Designing a minibinder for a Butyrivibrio NADAR family protein

Target, a NADAR family protein from unclassified Butyrivibrio (possibly one domain): MAEKNSEYCQLSLWFKGDPIFINGRRYTTASQYIMSEKALLFGDVDTYKKIMNEEDPALCEKLGMQVKNFDEVIWKKCCREIIFNANVGKFLSDKNFSDALKSTGDSVIVEASPTDDIYGAGLAKDDIISQDGTLITPPQNWHVEGSDFQARNELGFVLMAVRDYFKQ

Starting binder: LFHFFERKLSEEDLEKVEEITMLLYQTFYFGKDKKEEIKDIVSLLSEEDAEEFKKAYRKYFRELGL

Backbone model:
């Protein structure tokens, strides 16, 4: 579960803002989309259908943990793209999210949840946000192959990529 | 990056697209050969919906030669 920052709660995958529309389907949260795509990735049709009928992000993540034939290596290869697509759809669907993401400017975004090792950096908030509320520049080796940092901050990298994608 | 649909597909074709998406994943990430199954189901989409879906998933269809 991502730890919410009060100034950036809209960036959480669990945030319930405006409905998210991606390719003709409606999602309540980015988490619902991500877990539904996880189920499709591993071919778990039954869990996919359950996730599509579940609006509670915590229950969607529980269902995602039950996806059959799960393979962590494949998930790590695919999850950045899936999280990116979720947040592109959210940007196009939810003005509160798009405004919040734009307000981060050029700051480095790092998920401040030390217990979420798939989506977060595994660091406490104080390790990545300075006392004045600015995001700390990540270590230069965050993208080193096999780094726990890289694998654990997929949301932060994705959010920065979405922010840059929509700069025109 | 997936290209997002720029127009609405029929509900019937959306269901087929979800099935094809699973077959694409099985082919590209699990080493299974689902090319003929994908080709068959794509042929059941309307031409307009097939064109839109292939555009959105171009990286997969280009590598399959479809």
């Amino acid at each position: 579960m991502a730890e919410k920052n009060s100034e950036y709660c809209q960036l959480s995958l669990w945030f319930k803002g405006d409905p998210i529309f991606i390719n003709g389907r409606r999602y309540t949260t980015a988490s619902q989309y991500i877990m539904s795509e996880k189920a499709l990735l591993f071919g778990d049709v039954d869990t996919y259908k359950k996730i599509m009928n579940e609006e509670d992000p915590a229950l969607c993540e529980k269902l995602g943990m039950q996806v059959k034939n799960f393979d962590e290596v494949i998930w790590k290869k695919c999850c950045r793209e899936i999280i990116f697509n979720a947040n592109v759809g959210k940007f196009l669907s939810d003005k509160n999210f798009s405004d919040a993401l734009k307000s981060t400017g050029d700051s480095v975004i790092v998920e401040a949840s030390p217990t979420d090792d798939i989506y977060g950096a595994g660091l406490a908030k104080d390790d990545i946000i300075s006392q004045d509320g600015t995001l700390i520049t990540p270590p230069q080796n965050w993208h080193v192959e096999g780094s726990d940092f890289q694998a654990r901050n997929e949301l932060g990298f994705v959010l920065m990529a979405v922010r840059d994608y929509f700069k025109q | 990056l997936f290209h997002f649909f720029e127009r609405k597909l029929s509900e019937e074709d959306l269901e087929k697209v979800e099935e094809i998406t699973m077959l694409l994943y099985q082919t590209f990430y699990f080493g299974k050969d689902k090319k003929e199954e994908i080709k068959d189901i794509v042929s059941l989409l309307s031409e307009e919906d097939a064109e839109e879906f292939k555009k959105a998933y171009r990286k997969y269809f280009r590598e399959l030669g479809l």

All structures and binding outcomes here are computed predictions, not assay measurements.

1. Q: Binder Phe4 lies against target Ile22, Asn85, Val88 and Gly89, Glu15 grazes target Arg25, and Tyr29 covers target Leu41, Ile74 and Cys78. How do p.Phe4Ala, p.Glu15Arg and p.Tyr29Asn fare together? A: They rank far worse than the start, which is retained. No reliable pose emerges. Polar Asn29 may suit its hydrophobic patch poorly, but the changes cannot be separated.

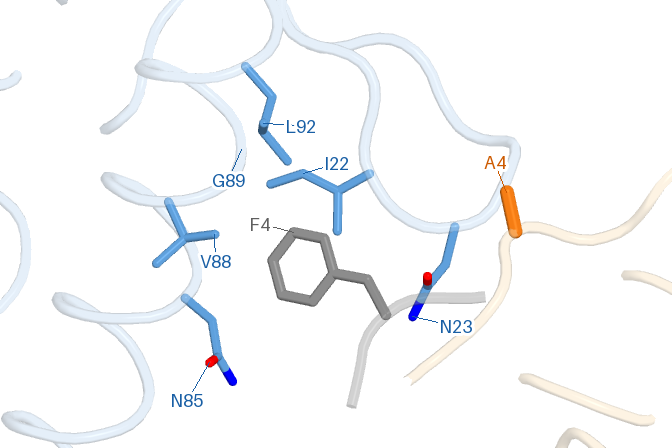
Binder p.Phe4Ala overlaid on the earlier pose near target Ile22 and Val88, with the old side chain gray, the new orange and target residues blue. In every panel, a dashed line is a polar contact in that particular model; the text follows the consensus of the predictions, so the two can differ.

2. Q: Binder Leu1 hydrogen-bonds through its backbone to target Glu81, Phe4 touches target Ile22 and Val88, and Thr21 has no stable partner. What do p.Leu1Gln, p.Phe4Asn and p.Thr21Arg do? A: The variant ranks better and becomes the best design so far. Gln1 loses its bond, but Asn4 hydrogen-bonds to the target backbone at Phe21 and Asn23, and Arg21 forms a salt bridge with target Glu37. These polar links plausibly outweigh the lost ring.

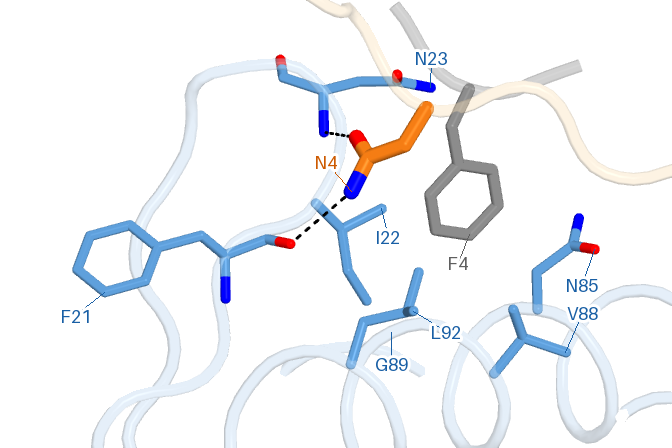
Binder p.Phe4Asn beside target Phe21, Ile22 and Asn23.

3. Q: Binder Phe2 contacts target Ile22, Asn85 and Val88, Glu18 bonds to target Arg25 and Tyr48, and Met22 lies across target Leu40, Gly43 and Val45. What follows from p.Phe2Met, p.Glu18Phe and p.Met22Ala? A: Predicted affinity is far lower, and the changes are dropped. The binder cannot be placed reliably, perhaps because a salt bridge and hydrophobic bulk disappear together.

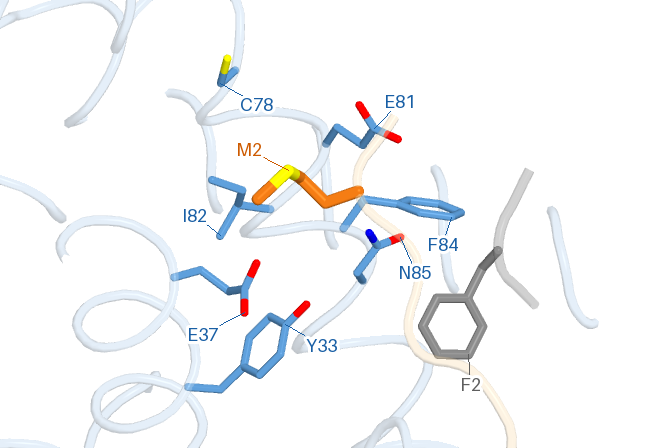
Binder p.Phe2Met overlaid on the earlier pose, with target Glu81, Ile82 and Asn85.

4. Q: Binder Glu18 pairs with target Arg25 and Tyr48, while Tyr29 rests on target Leu41 and Cys78. How do p.Glu18Asp and p.Tyr29Ile compare? A: They are predicted to be helpful and are carried forward. Asp18 preserves the salt bridge and hydrogen bond, and Ile29 also reaches target Ile74. A shorter acid or a branched hydrocarbon may fit more snugly, though neither is tested alone.

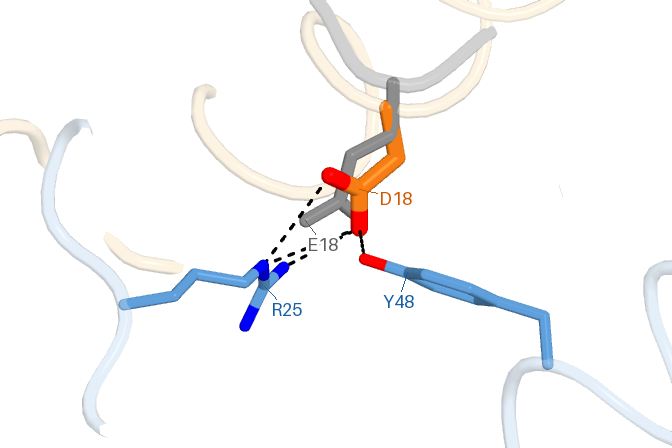
Binder p.Glu18Asp with target Arg25 and Tyr48.

5. Q: Binder Gln1 grazes target Tyr165, Tyr25 hydrogen-bonds to target Glu37 while covering Leu40 and Leu41, and Phe30 meets target Leu41, Phe42 and Ile74. What about p.Gln1Met, p.Tyr25His and p.Phe30Lys? A: This variant ranks far worse and is discarded. Its pose is uncertain. Histidine and charged lysine are probably poor substitutes for large rings on this greasy surface.

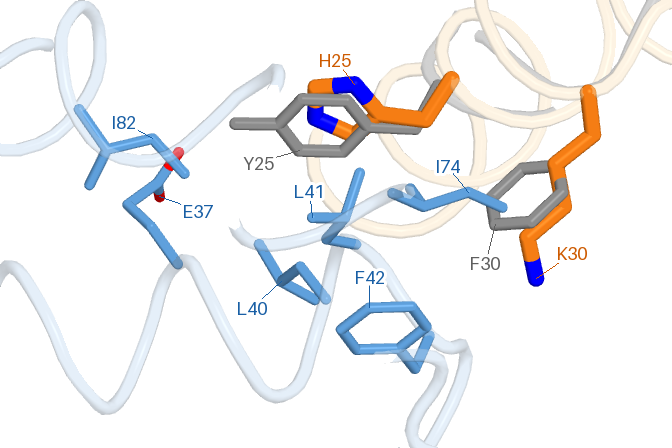
Binder p.Tyr25His and p.Phe30Lys near target Glu37, Leu41 and Phe42.

6. Q: Binder Leu14 touches target Gly24, Asp18 pairs with target Arg25, and Phe30 sits against target Phe42. What happens with p.Leu14Phe, p.Asp18His and p.Phe30His? A: The set is predicted to be very harmful and is rejected. No dependable pose results. Histidine lacks aspartate's negative charge and is more polar than phenylalanine, and either difference could matter.

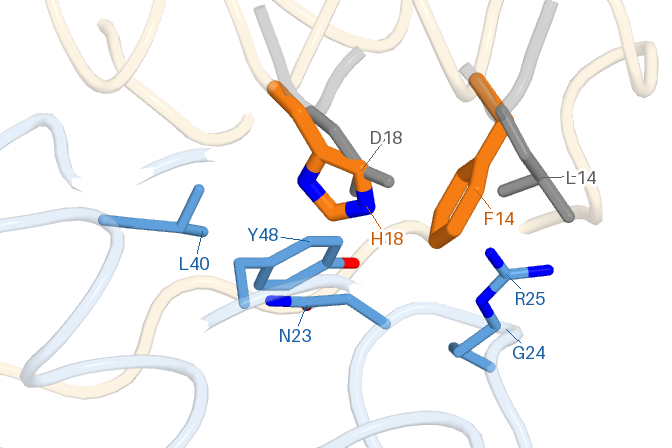
Binder p.Asp18His and p.Leu14Phe near target Gly24, Arg25 and Tyr48.

7. Q: Binder Phe5 lies along target Asn23 and Gly24, Met22 meets target Gly43 and Val45, and Tyr60 brushes target Glu81. Where do p.Phe5Leu, p.Met22Phe and p.Tyr60Phe rank? A: They rank worse, so variant 4 stays. Leu5 loses Gly24 and a backbone hydrogen bond to Asn23, Phe22 trades Val45 for target Leu40, and Phe60 has no lasting contact. Shape may matter here as well as hydrophobicity.

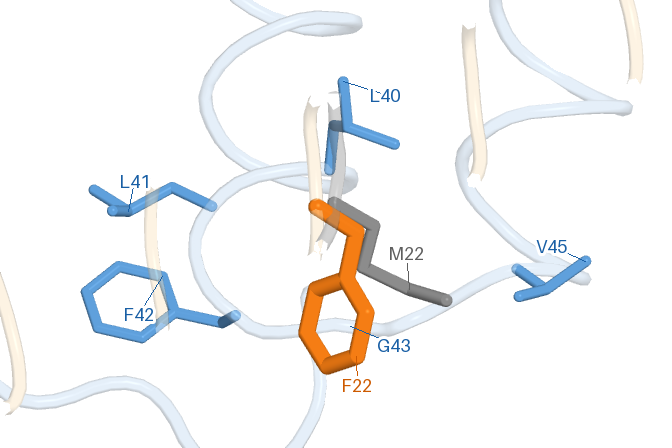
Binder p.Met22Phe with target Leu40, Gly43 and Val45.

8. Q: Binder Phe5 covers target Asn23 and Gly24, and Glu15 only skims target Arg25. What is the effect of p.Phe5Gln and p.Glu15Gln? A: Predicted affinity is much lower, and neither is kept. Gln5 hardly reaches the target, Gln15 has no partner, binder Asn4 loses its bonds to the target backbone, and binder Arg21 nears the like-charged target Arg25. The Phe5 ring may help position the binder's opening loop.

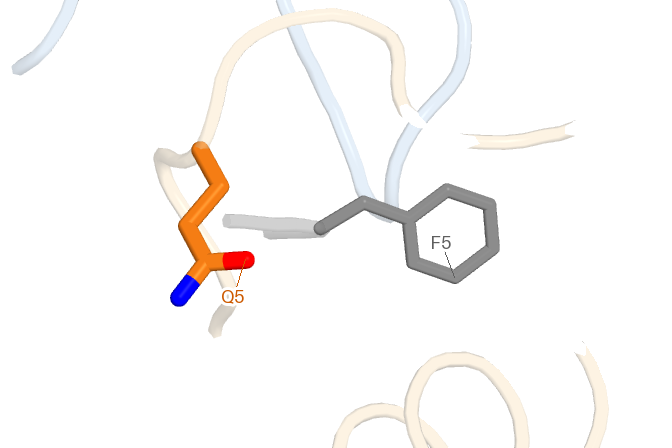
Binder p.Phe5Gln, with the old binder overlaid on the new pose and no target residue near enough to draw.

9. Q: Binder Asn4 bonds to the target backbone at Phe21 and Asn23, while Arg21 engages target Glu37, Leu40 and Tyr48. How do p.Asn4Asp and p.Arg21His perform? A: The pair is predicted to be harmful and is set aside. Asp4 makes only glancing contact, perhaps because it cannot donate hydrogen bonds as the amide does. His21 loses Tyr48 and replaces the salt bridge with a presumably weaker hydrogen bond.

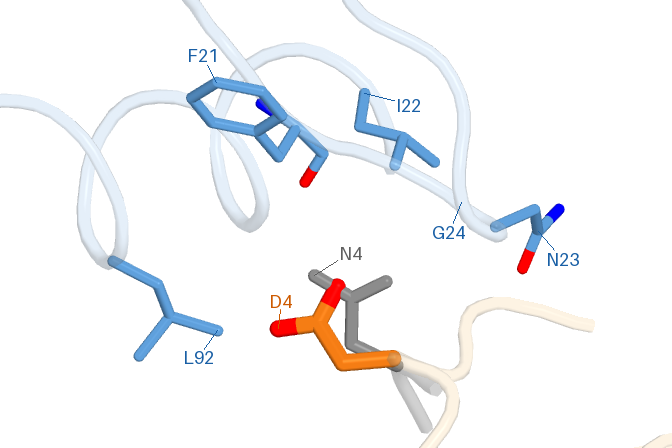
Binder p.Asn4Asp beside target Phe21, Ile22 and Asn23.

10. Q: Binder Phe2 nestles among target Ile22, Asn85, Val88 and Leu92, Lys34 has no stable partner, and Tyr60 brushes target Glu81. What comes of p.Phe2Tyr, p.Lys34Arg and p.Tyr60Glu? A: Predicted affinity is higher, making this the best design so far. Tyr2 keeps its hydrophobic neighbors and hydrogen-bonds to the backbone of target Phe21, while binder Gln1, His3 and Asn4 gain bonds too. Arg34 and Glu60 make no lasting contact. A better-seated loop is a plausible explanation, but tyrosine's share is not isolated.

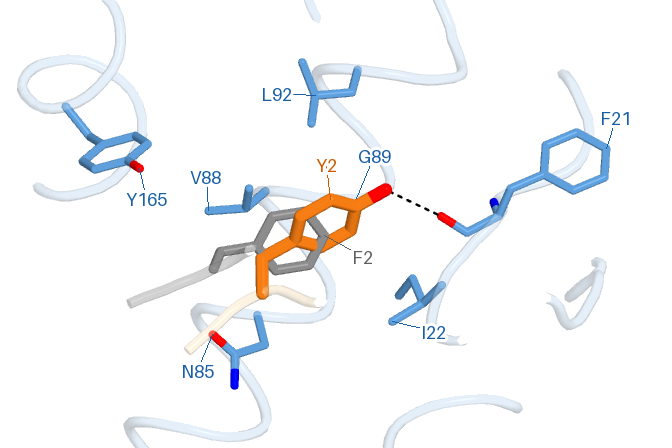
Binder p.Phe2Tyr among target Phe21, Ile22, Val88 and Leu92.

11. Q: Binder Leu14 touches target Gly24, and Arg21 forms a salt bridge with target Glu37. What do p.Leu14Tyr and p.Arg21His bring? A: The variant ranks worse and is not adopted. Tyr14 bonds to the backbone of target Asn23, but binder Tyr2 loses its hydrogen bonds. His21 again offers Glu37 only a hydrogen bond, suggesting that the positive charge is useful.

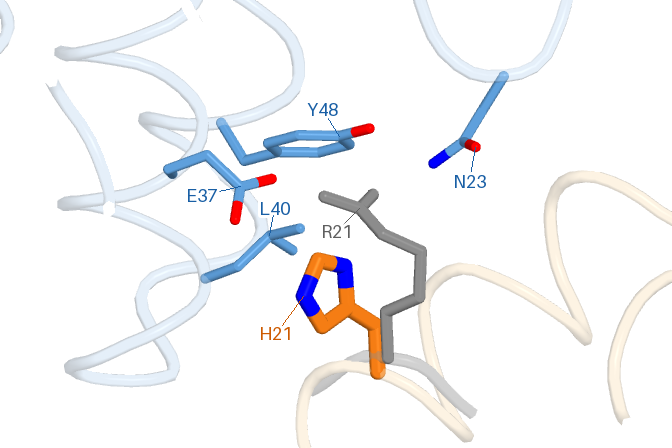
Binder p.Arg21His with target Glu37 and Leu40.

12. Q: Binder Asp18 links to target Arg25 and Tyr48, and Met22 spans target Leu40, Gly43 and Val45. How are p.Asp18Tyr and p.Met22Val received? A: They are predicted to be strongly harmful, leaving variant 10 in place. Tyr18 finds new contacts, including a hydrogen bond to target Lys49, but forfeits the salt bridge, while shorter Val22 reaches only Leu40. The extra ring apparently cannot make up for these losses.

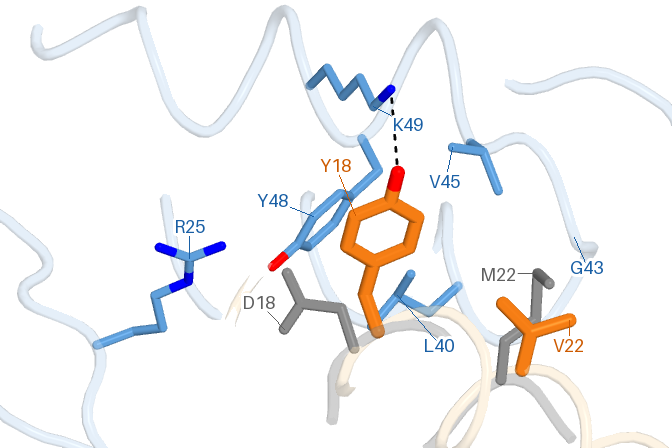
Binder p.Asp18Tyr and p.Met22Val with target Arg25, Leu40, Tyr48 and Lys49.

13. Q: Binder Asn4 bonds to the target backbone at Asn23 and Gly24, Glu15 skims target Arg25, and Leu24 has no stable partner. What results from p.Asn4Pro, p.Glu15Asp and p.Leu24Met? A: Predicted affinity is lower, so all are dropped. Asp15 gains a salt bridge to Arg25 and Met24 stays unengaged, but Pro4 only grazes Asn23, and binder Tyr2 and His3 lose hydrogen bonds. Rigid proline may distort the loop.

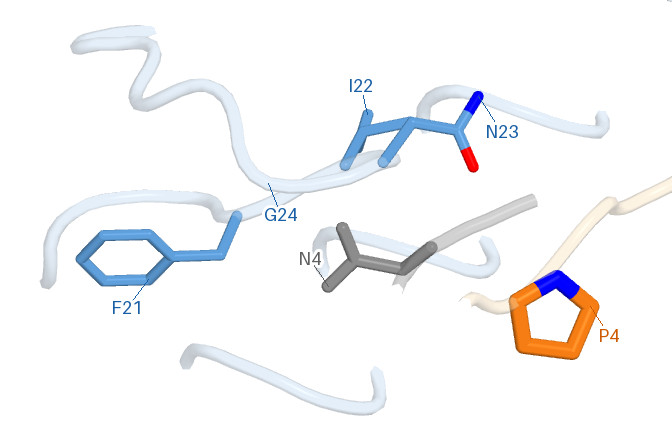
Binder p.Asn4Pro beside target Ile22, Asn23 and Gly24.

14. Q: Binder Phe5 rests on target Asn23 and Gly24, and Asp18 pairs with target Arg25. How do p.Phe5Glu and p.Asp18Asn turn out? A: The variant ranks far worse and is abandoned. No credible pose is found. Asparagine keeps aspartate's size without its charge, and glutamate replaces a flat nonpolar face, so either could be responsible.

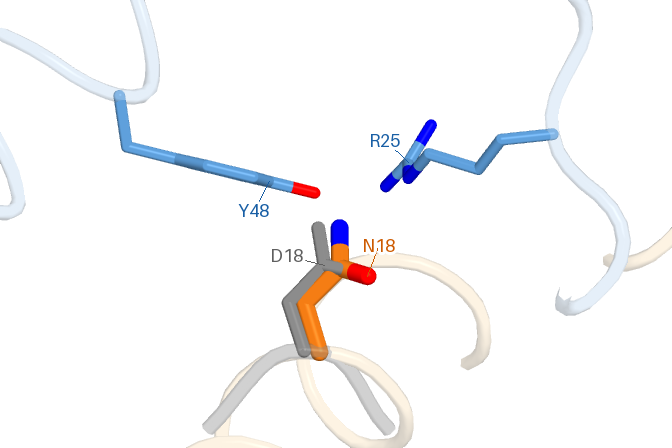
Binder p.Asp18Asn overlaid on the earlier pose, with target Arg25 and Tyr48.

15. Q: Binder Gln1 bonds through its backbone to target Glu81 and Asn85, Phe5 covers target Asn23 and Gly24, and Phe30 meets target Leu41, Phe42 and Ile74. What of p.Gln1Leu, p.Phe5Leu and p.Phe30Met? A: Predicted affinity is far lower, and the best design so far stands. Leu1 loses Asn85, Leu5 loses Gly24, Met30 loses Leu41, and binder Tyr2 and His3 shed hydrogen bonds. Aliphatic chains may cover these surfaces less fully than rings.

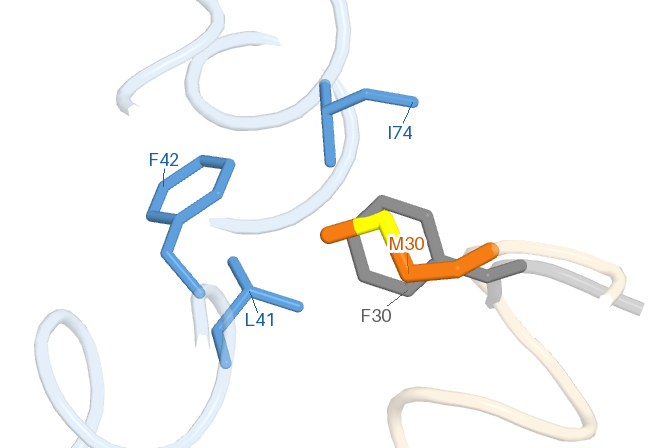
Binder p.Phe30Met with target Leu41, Phe42 and Ile74.

16. Q: Binder Tyr2 bonds to the target backbone at Phe21, Asn4 does so at Asn23 and Gly24, and Leu24 is unengaged. Where do p.Tyr2Phe, p.Asn4Lys and p.Leu24Met lead? A: They are predicted to be harmless, ranking about the same, and variant 10 is retained. Phe2 keeps the hydrophobic contacts without the Phe21 bond, while Lys4 and Met24 have no stable partners. The ring at position 2 thus seems more important than these hydrogen bonds.

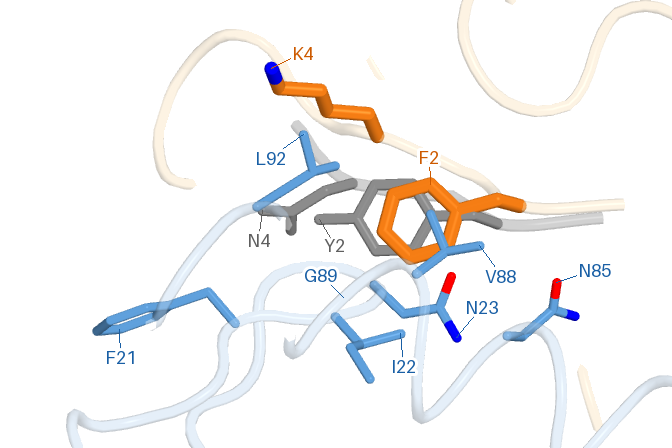
Binder p.Tyr2Phe and p.Asn4Lys near target Phe21, Ile22, Asn23 and Val88.

17. Q: Binder Tyr2 sits among target Ile22, Val88, Gly89 and Leu92, Glu11 forms a salt bridge with target Arg25, and Glu15 skims that arginine. What do p.Tyr2Arg, p.Glu11Asp and p.Glu15Gln yield? A: They rank far worse and are rejected. Arg2 and Asp11 lose their contacts, Gln15 stays marginal, and the binder's loop loses hydrogen bonds. The hydrophobic site probably disfavors a charge, and Asp11 may be too short.

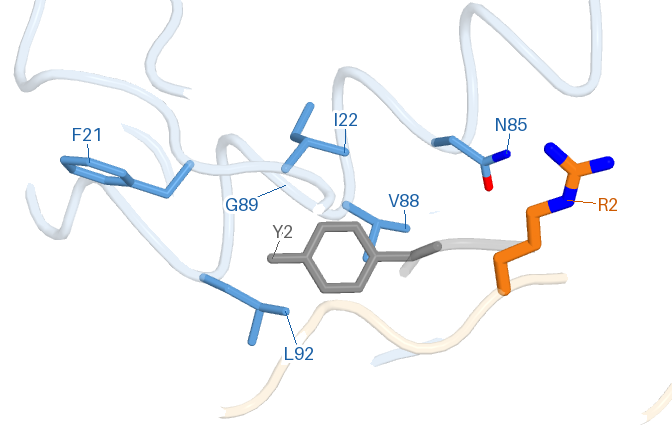
Binder p.Tyr2Arg with target Ile22, Val88 and Leu92.

18. Q: Binder Gln1 bonds to target Glu81 and Asn85, Met22 spans target Leu40, Gly43 and Val45, and Tyr25 contacts target Glu37, Leu40 and Leu41. How do p.Gln1Leu, p.Met22His and p.Tyr25Gly fare? A: They are predicted to be very harmful and are not kept. The pose is unresolved. Glycine removes the ring and may destabilize the helix, while histidine makes a hydrophobic contact more polar.

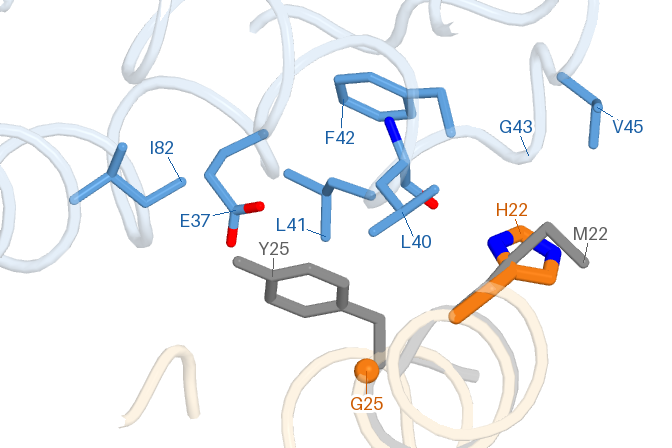
Binder p.Met22His and p.Tyr25Gly overlaid on the earlier pose near target Glu37, Leu40 and Val45.

Variant 10, which includes the changes from variants 2 and 4, is the best overall. It ranks far better than the start and has a confidently predicted interface.

Final binder: QYHNFERKLSEEDLEKVDEIRMLLYQTFIFGKDRKEEIKDIVSLLSEEDAEEFKKAYRKEFRELGL

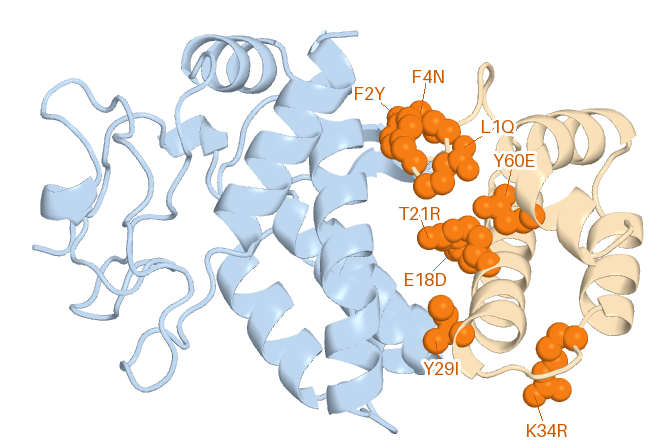
The final complex, with the target pale blue, the binder pale orange and side chains that differ from the start as orange spheres.

Although changes are only tested in groups, the predictions favor a consistent pattern. The binder's opening loop needs an aromatic ring at position 2 for target Ile22, Val88 and Leu92, and phenylalanine at 5 against target Asn23 and Gly24. Asparagine suits position 4, though lysine appears tolerable. In the first helix, the favored charges are Glu11 and Asp18 facing target Arg25, and Arg21 facing target Glu37. Binder Met22, Tyr25, Ile29 and Phe30 cover the hydrophobic surface formed by target Leu40, Leu41, Phe42, Val45, Ile74 and Cys78. The predictions argue against removing the acid at binder position 18, placing histidine at 21 or proline at 4, replacing the rings at 2, 5, 25 and 30, and putting small or polar residues at 22 or a polar one at 29.